A lone glutamate supplies the only acidic side chain in a mostly helical patch of basic and hydrophobic residues. The patch belongs to our target, a RelE/ParE family toxin of a type II toxin-antitoxin system from Bacteroidota, and the binder is a nanobody. All structures and outcomes here are computed, and none is measured.

Target sequence: MPVNVIYNKKFLKDLALLPSKQRIKVEKLVFQEIPAYEHLSEIKNLKKLQGYELYFRIRVGDYRIGLKIENQNLVFERILHRKDIYNLFP

Starting nanobody: QVQLAESGGGLVQPGGSLRLSCSASGGTFSAFYMGWYRQAPGKQRELVASIVTLSGPYTNYADSVKGRFTISRDNVEKRVYLEMNNLKPEDTAVYYCNAIGEDGEYWGQGTQVTVSS

Here is the predicted structure of the unmutated complex.
């Protein structure tokens, strides 16, 4: 069940501002690993946001990747520090 | 103001090849994301290929073009390319260049690719 990955503008700007160590980890994950997966279950540390049907986060160290998964689309929307994600995402 | 211009589209037979080019003008070329998107009539615009150059070059391809298309970037000439090989009728679409940098997001006007015998 392949997914269509979409990288929105805010996500890419958030990515550009990450410290380099975390940026490299996130880049490998979202541009190489996840697009090669056939199933969402292969995504480690993926959790649904409480109170939302279509919104998820992936934990990467102290940061959280906020994403929307609707039908066949996996939209990378934000990268936020764990302290900020529940206030700013979605 | 940065402007993007696509070129290299046209009509080709199935199995043929095209090379799309996207050039930036009107400002400092500072994009860290470049992508090629396409839109066929009646369909949503879809990602075809992308390249990110923040920490190192990472490329991503739609499943339908993997092994046939190659994205590359030339920072000296400030261009991004899409090499399209073994073209199929399903590749028929308007192809758009997209760039994202610190100063914003830019789109080209599109170039038509038609794969037909």
């Amino acid at each position: 069940m392949p997914v269509n990955v979409i990288y929105n503008k805010k996500f890419l700007k958030d990515l550009a501002l990450l410290p380099s160590k975390q940026r490299i980890k996130v880049e490998k994950l979202v541009f190489q690993e996840i697009p090669a997966y056939e199933h969402l279950s292969e995504i480690k540390n993926l959790k649904k946001l409480q109170g939302y049907e279509l919104y998820f986060r992936i934990r990467v160290g102290d940061y959280r990747i906020g994403l929307k998964i609707e039908n066949q689309n996996l939209v990378f929307e934000r990268i936020l520090h764990r302290k900020d994600i529940y206030n700013l995402f979605p | 103001q940065v402007q993007l211009a696509e070129s290299g589209g046209g009509l080709v037979q199935p199995g043929g090849s095209l090379r799309l080019s996207c050039s930036a003008s009107g400002g400092t070329f500072s994009a860290f994301y470049m992508g090629w998107y396409r839109q066929a009539p009646g369909k949503q615009r879809e990602l075809v290929a992308s390249i990110v150059t923040l920490s190192g070059p990472y490329t991503n391809y739609a499943d339908s073009v993997k092994g046939r298309f190659t994205i590359s970037r030339d920072n000296v000439e400030k261009r991004v390319y899409l090499e399209m090989n073994n073209l199929k009728p399903e590749d028929t679409a308007v192809y758009y260049c997209n760039a994202i940098g610190e100063d914003g997001e830019y789109w080209g006007q599109g170039t038509q690719v038609t794969v037909s015998s």

Numbering runs sequentially along each chain, without an antibody scheme. Every mutation is in the binder, and each variant is built on the reference, the best design so far.

The starting design has no reliable pose, so no contacts can be assigned. Is the target held more firmly with L to Q at position 54, S to Y at 55 and Y to T at 58, all in CDR2, plus E to D at 105 in CDR3?

Prediction: No, less firmly. The variant also lacks a reliable pose, leaving no contacts to explain the decline. The start remains the reference.

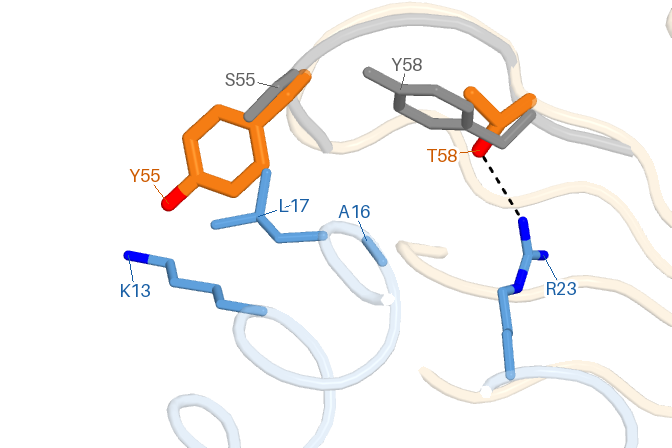
Positions 55 (S to Y) and 58 (Y to T) near target K13, A16, L17 and R23, with old side chains gray, new ones orange and target residues blue. In every panel, a dashed line is a polar contact in that particular model; only those that persist from model to model count as bonds in the text.

Does binding improve with G to T at position 101 and E to L at 102, both in CDR3?

Prediction: Yes, greatly, and this becomes the reference. A credible pose appears, with binder L102 against target L17 and binder T101 grazing target K13. Giving a leucine a hydrophobic partner in place of a charge plausibly helps, though the mutations are not tested separately.

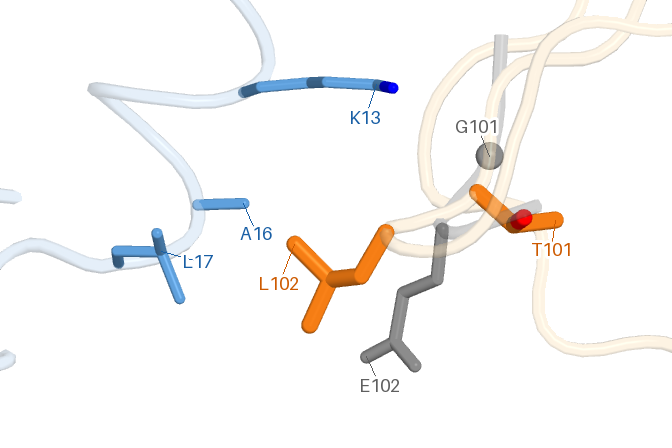
Positions 101 (G to T) and 102 (E to L) with target K13, A16 and L17.

Binder Y33, in CDR1, rests on target L12, and binder Y58 on target E27 and F31. Do we lose affinity with Y to F at positions 33 and 58?

Prediction: Yes, affinity falls, so the reference stands. Both rings keep their partners, and position 58 also reaches target K28 and Q32. One or both hydroxyls may matter, but the contacts do not explain the loss.

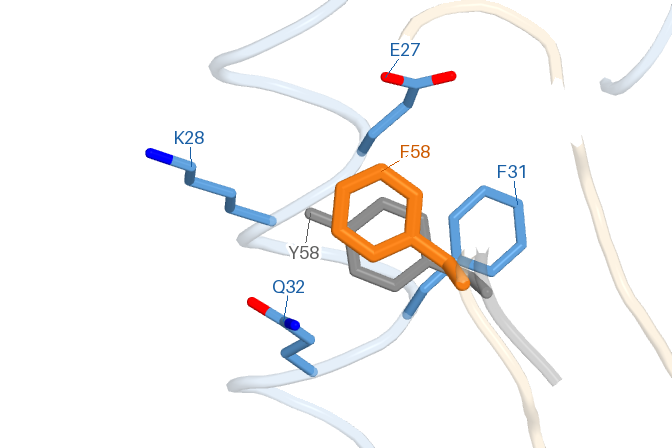
Position 58 (Y to F) with target E27, K28, F31 and Q32.

Binder S55 hydrogen-bonds to target R23 and E27 and touches I24, while binder L102 meets target L17. What should we expect from S to R at position 55 with L to Y at 102?

Prediction: Much weaker binding, with no reliable pose. Arginine may crowd the serine's niche and repel target R23, or tyrosine may fit poorly against L17.

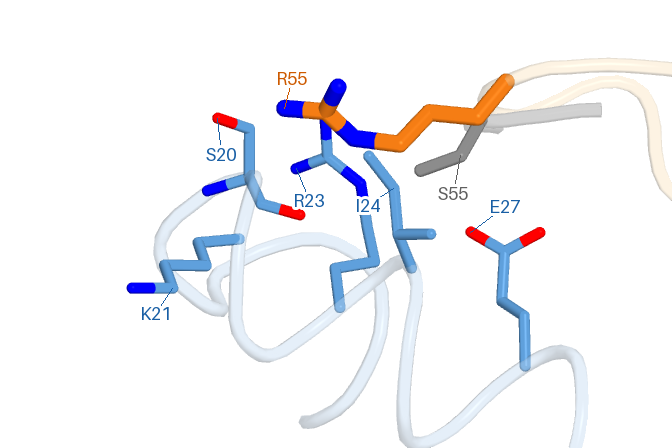
Position 55 (S to R) near target R23, I24 and E27.

Binder I100, in CDR3, lies against target K9 and K13. Is the grip firmer with I to L at position 100?

Prediction: Yes, firmer, and the mutation is kept. Leucine adds target L12, probably because it branches farther from the backbone. Among other adjustments, binder Y58 gains a hydrogen bond to target E27, while binder S55 loses its bond to R23.

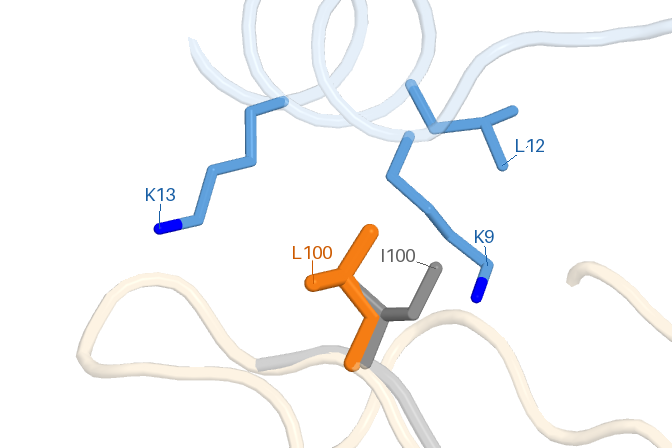
Position 100 (I to L) with target K9, L12 and K13.

Binder F32 covers target L12, K13 and A16, V52 touches target F31, P57 has no lasting partner, and E105 forms a salt bridge with target K9. Does binding improve with F to I at position 32, V to I at 52, P to V at 57 and E to D at 105?

Prediction: Yes, and all four carry forward. Binder I32 keeps the same partners, I52 adds target L12, V57 stays free, and D105 packs against K9 while keeping the bridge. Binder S55 regains target R23. A snugger fit seems likely, but no single mutation can take the credit.

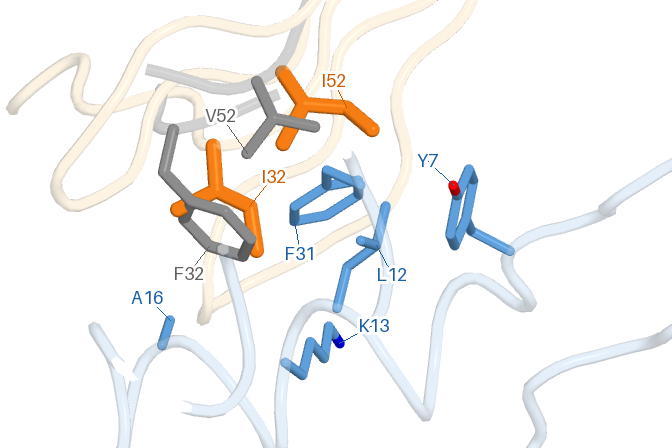
Positions 32 (F to I) and 52 (V to I) with target L12, K13, A16 and F31.

Binder S30, in CDR1, has no lasting target contact. Does S to D at position 30 cost affinity?

Prediction: No, affinity is about the same. The aspartate also finds no partner, and the reference keeps serine.

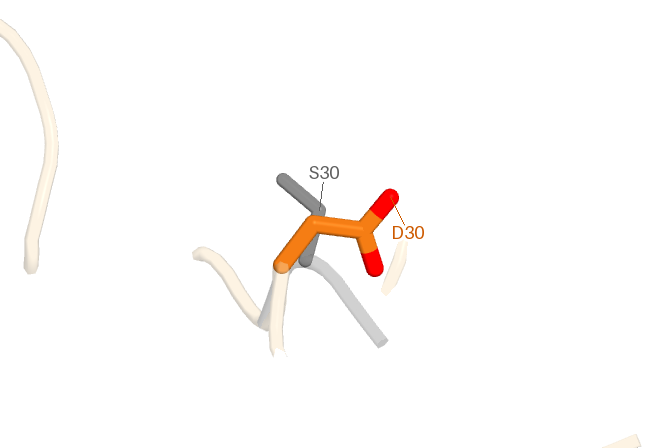
Position 30 (S to D), with no target residue close enough to draw.

Binder L54 sits among target L15, A16, E27 and F31, and Y58 meets E27 and F31. Binder N98 hydrogen-bonds to target K9, and L100 covers K9, L12 and K13. What follows from L to F at position 54, Y to S at 58, N to Y at 98 and L to P at 100?

Prediction: Binding drops sharply, and no dependable pose remains. Four contacting side chains change size or shape together, so the cause cannot be isolated.

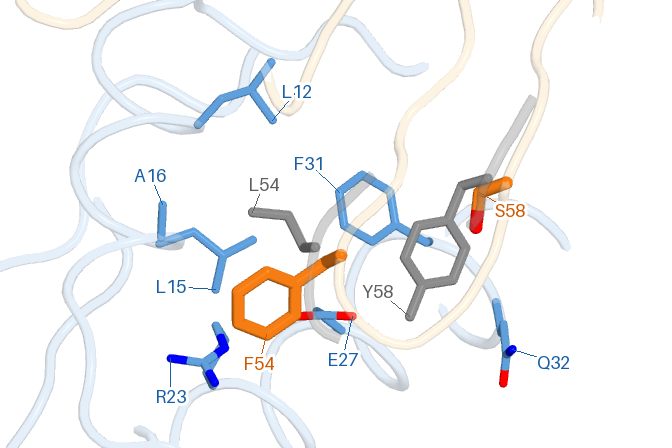
Positions 54 (L to F) and 58 (Y to S) near target L15, A16, E27 and F31.

Binder I32 and L100 share target L12 and K13, while binder N98 and D105 engage target K9. Is the hold firmer with I to L at position 32, N to W at 98, L to M at 100 and D to S at 105?

Prediction: No, far less firm, and the pose becomes uncertain. Removing both polar partners of K9 is one plausible cause, and the bulk of tryptophan is another.

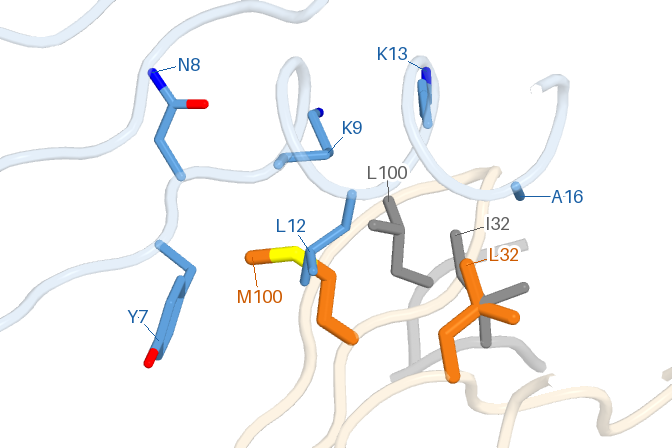
Positions 32 (I to L) and 100 (L to M) near target K9, L12, K13 and A16.

Binder L54 nestles among target L15, A16, E27 and F31. Does L to E at position 54 help binding?

Prediction: No, it binds much worse. The glutamate makes no lasting contact, and binder S55 and G56 lose their backbone hydrogen bonds to target E27. A negative charge probably suits neither the hydrophobic surface nor the neighbouring acid.

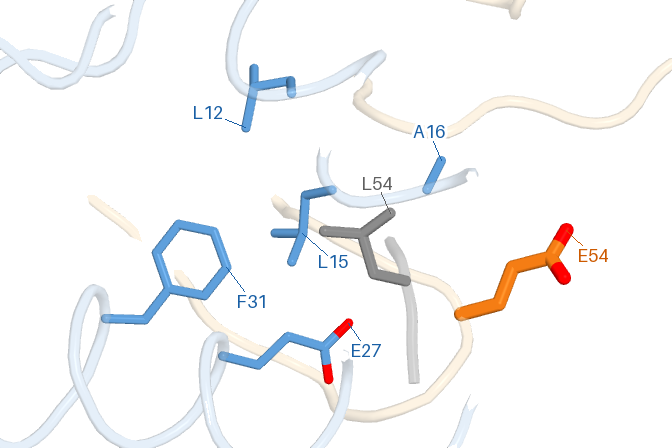
Position 54 (L to E) with target L12, L15, A16, E27 and F31.

Binder Y33 now leans on target K9 and L12. Do we lose affinity with Y to R at position 33?

Prediction: Yes, a great deal. The pose shifts, arginine only brushes target V5 and Y7, and binder I32 leaves target K13 and A16. A long, positive side chain is probably unwelcome beside K9.

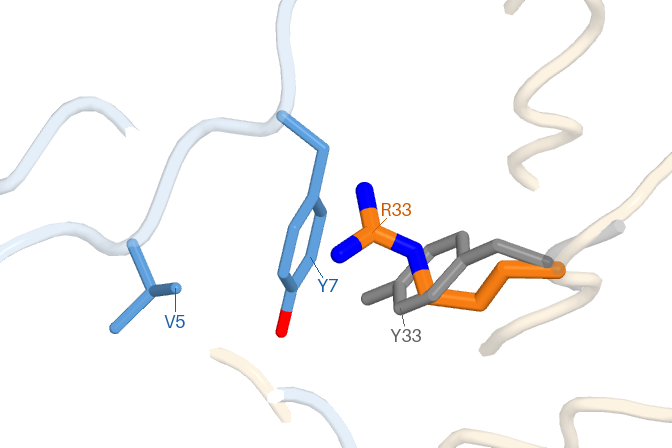
Position 33 (Y to R) with target V5 and Y7.

Binder I32 spans target L12, K13 and A16. What is the expected effect of I to D at position 32?

Prediction: Greatly diminished binding, with no trustworthy pose. Despite the nearby lysine, this spot appears to need nonpolar packing, which phenylalanine and isoleucine both provide.

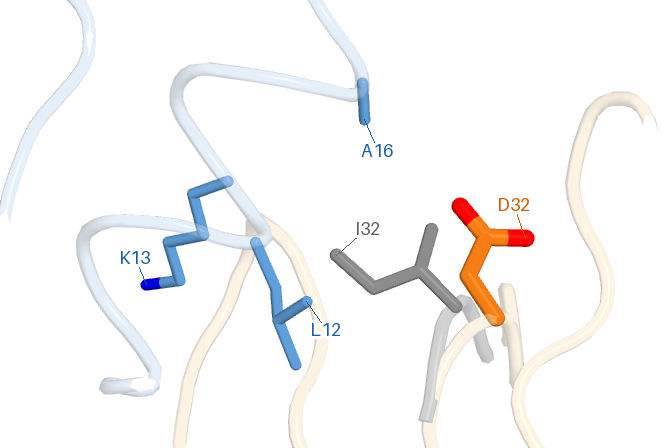
Position 32 (I to D) near target L12, K13 and A16.

Binder S30, A31 and T53 lack lasting contacts, while Y33 touches target K9 and L12. Is the target held more firmly with S to D at position 30, A to P at 31, Y to A at 33 and T to G at 53?

Prediction: No, less firmly. Alanine only grazes target L12, and the other three remain without partners. Lost packing or a floppier CDR2 could be responsible.

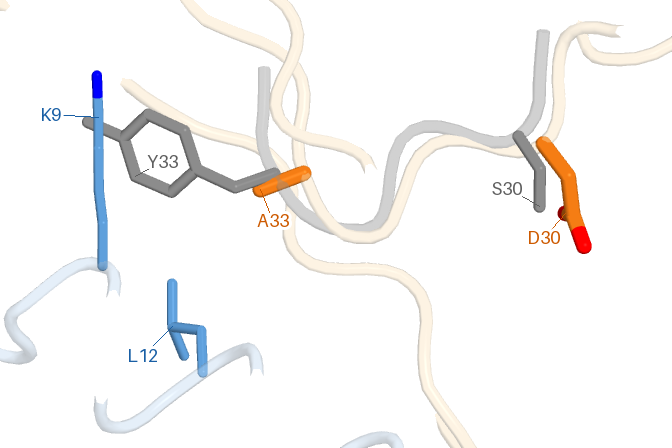
Positions 30 (S to D) and 33 (Y to A) with target K9 and L12.

Binder T53 has no regular partner, although both its neighbours do. Does T to L at position 53 improve binding?

Prediction: No, it stays about the same, and threonine is retained. Leucine finds no partner either, and binder L100 loses target L12 at no evident cost.

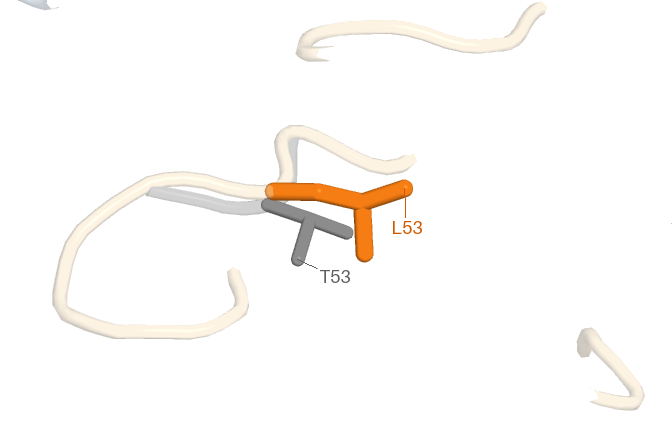
Position 53 (T to L), with no target residue close enough to draw.

Binder T101 just brushes target K13. Does T to S at position 101 cost affinity?

Prediction: No, affinity holds, and the reference is unchanged. Serine makes the same faint contact, so the methyl group seems dispensable.

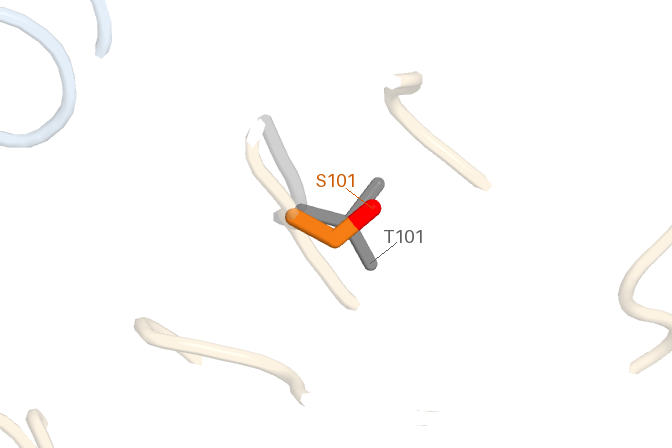
Position 101 (T to S), with no target residue close enough to draw.

Of binder positions 30, 31, 33 and 53, only Y33 meets the target, at K9 and L12. What should we expect from S to D at position 30, A to P at 31, Y to S at 33 and T to N at 53?

Prediction: Essentially no effect, so the reference stays. Serine only grazes target L12, suggesting that the ring is not essential. Lost packing alone is thus unlikely to explain the related alanine and glycine variant.

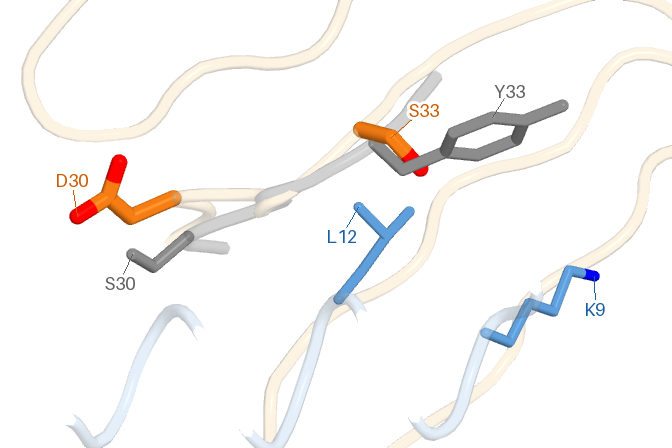
Positions 30 (S to D) and 33 (Y to S) with target K9 and L12.

Binder Y33 and N98 meet target K9, S55 bonds to target R23 and E27, and L102 covers target K13 and L17. Is the grip firmer with Y to F at position 33, S to K at 55, N to V at 98 and L to P at 102?

Prediction: No, far weaker, with no convincing pose. Lost hydrogen bonds, a positive charge near R23 and a proline constraining CDR3 could each contribute.

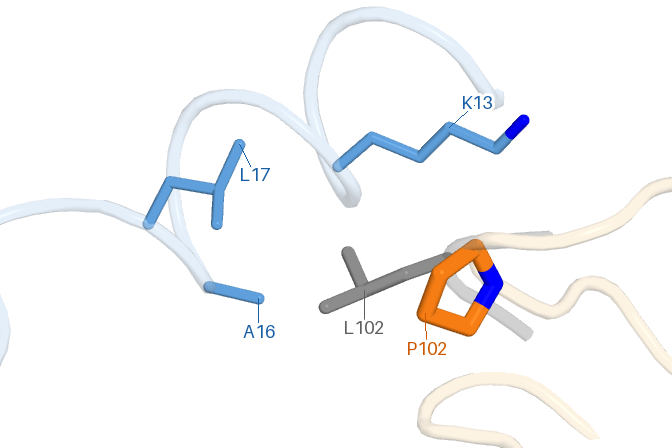
Position 102 (L to P) near target K13, A16 and L17.

Binder Y33 and D105 contact target K9, Y58 meets target E27 and F31, and L102 rests on target K13 and L17. Does binding improve with Y to F at position 33, Y to I at 58, L to D at 102 and D to E at 105?

Prediction: No, it is much worse. The pose shifts: binder F33 moves to target Y7 and F31, I58 touches only Q32, D102 leaves L17, and E105 touches K9 without a salt bridge. Losing anchors in two loops may let the binder slide.

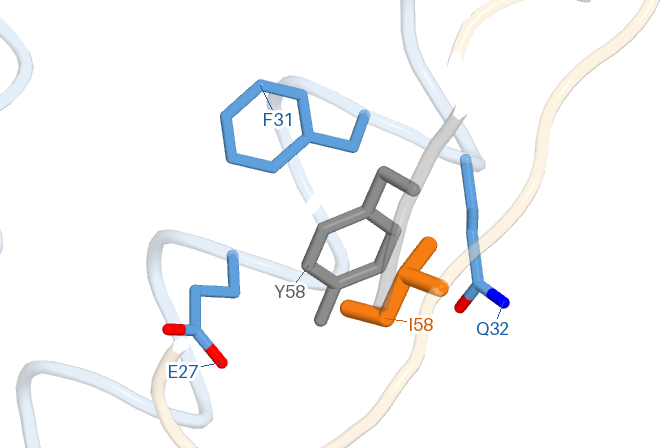
Position 58 (Y to I) with target E27, F31 and Q32.

Binder D105 forms a salt bridge with target K9. Do we lose affinity with D to N at position 105?

Prediction: Yes, affinity falls. Asparagine is similar in size but hardly reaches K9, which points to the charge as the useful feature.

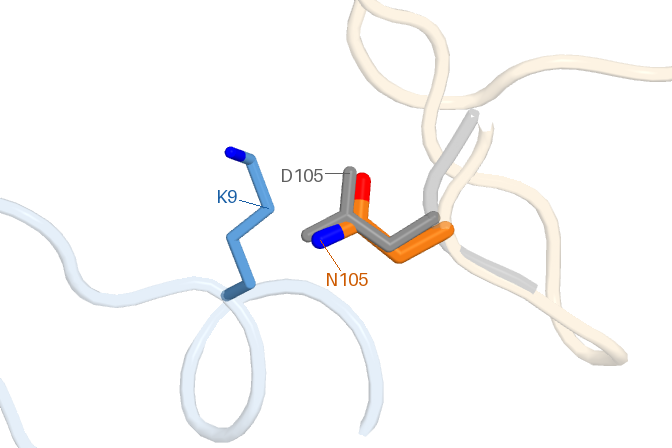
Position 105 (D to N) with target K9.

The best design overall is the standing reference, predicted to bind far better than the start and with a confidently modelled interface. It carries I32, I52, V57, L100, T101, L102 and D105.

Final nanobody: QVQLAESGGGLVQPGGSLRLSCSASGGTFSAIYMGWYRQAPGKQRELVASIITLSGVYTNYADSVKGRFTISRDNVEKRVYLEMNNLKPEDTAVYYCNALTLDGDYWGQGTQVTVSS

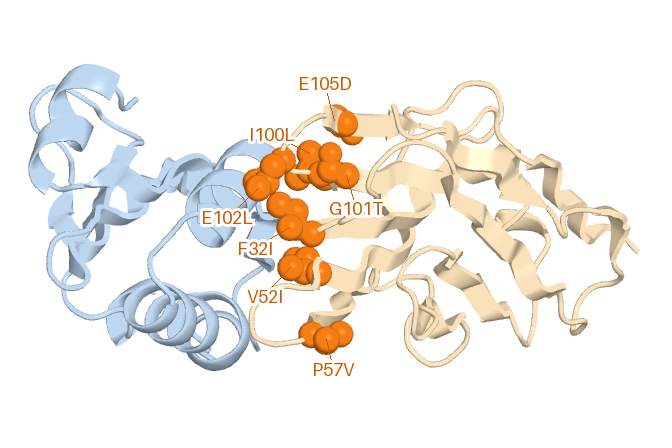
The whole final complex, with the target pale blue, the binder pale orange and side chains that differ from the start as orange spheres.

For this target, the predictions favor aliphatic side chains over L12, K13, L15, A16, L17 and F31, supplied by isoleucine at binder positions 32 and 52 and leucine at 54, 100 and 102. Around them they favor polar partners: an acid at binder position 105 and asparagine at 98 for target K9, serine at 55 for target R23 and E27, and tyrosine at 58 for E27. The choices at 52, 55, 58, 98 and 102 rest only on contacts and combined mutations.

Binder positions 30, 53 and 101 appear tolerant, and 33 accepts serine in one combination. The predictions argue against acids at 32 or 54, arginine at 33, and neutralizing the charge at 105.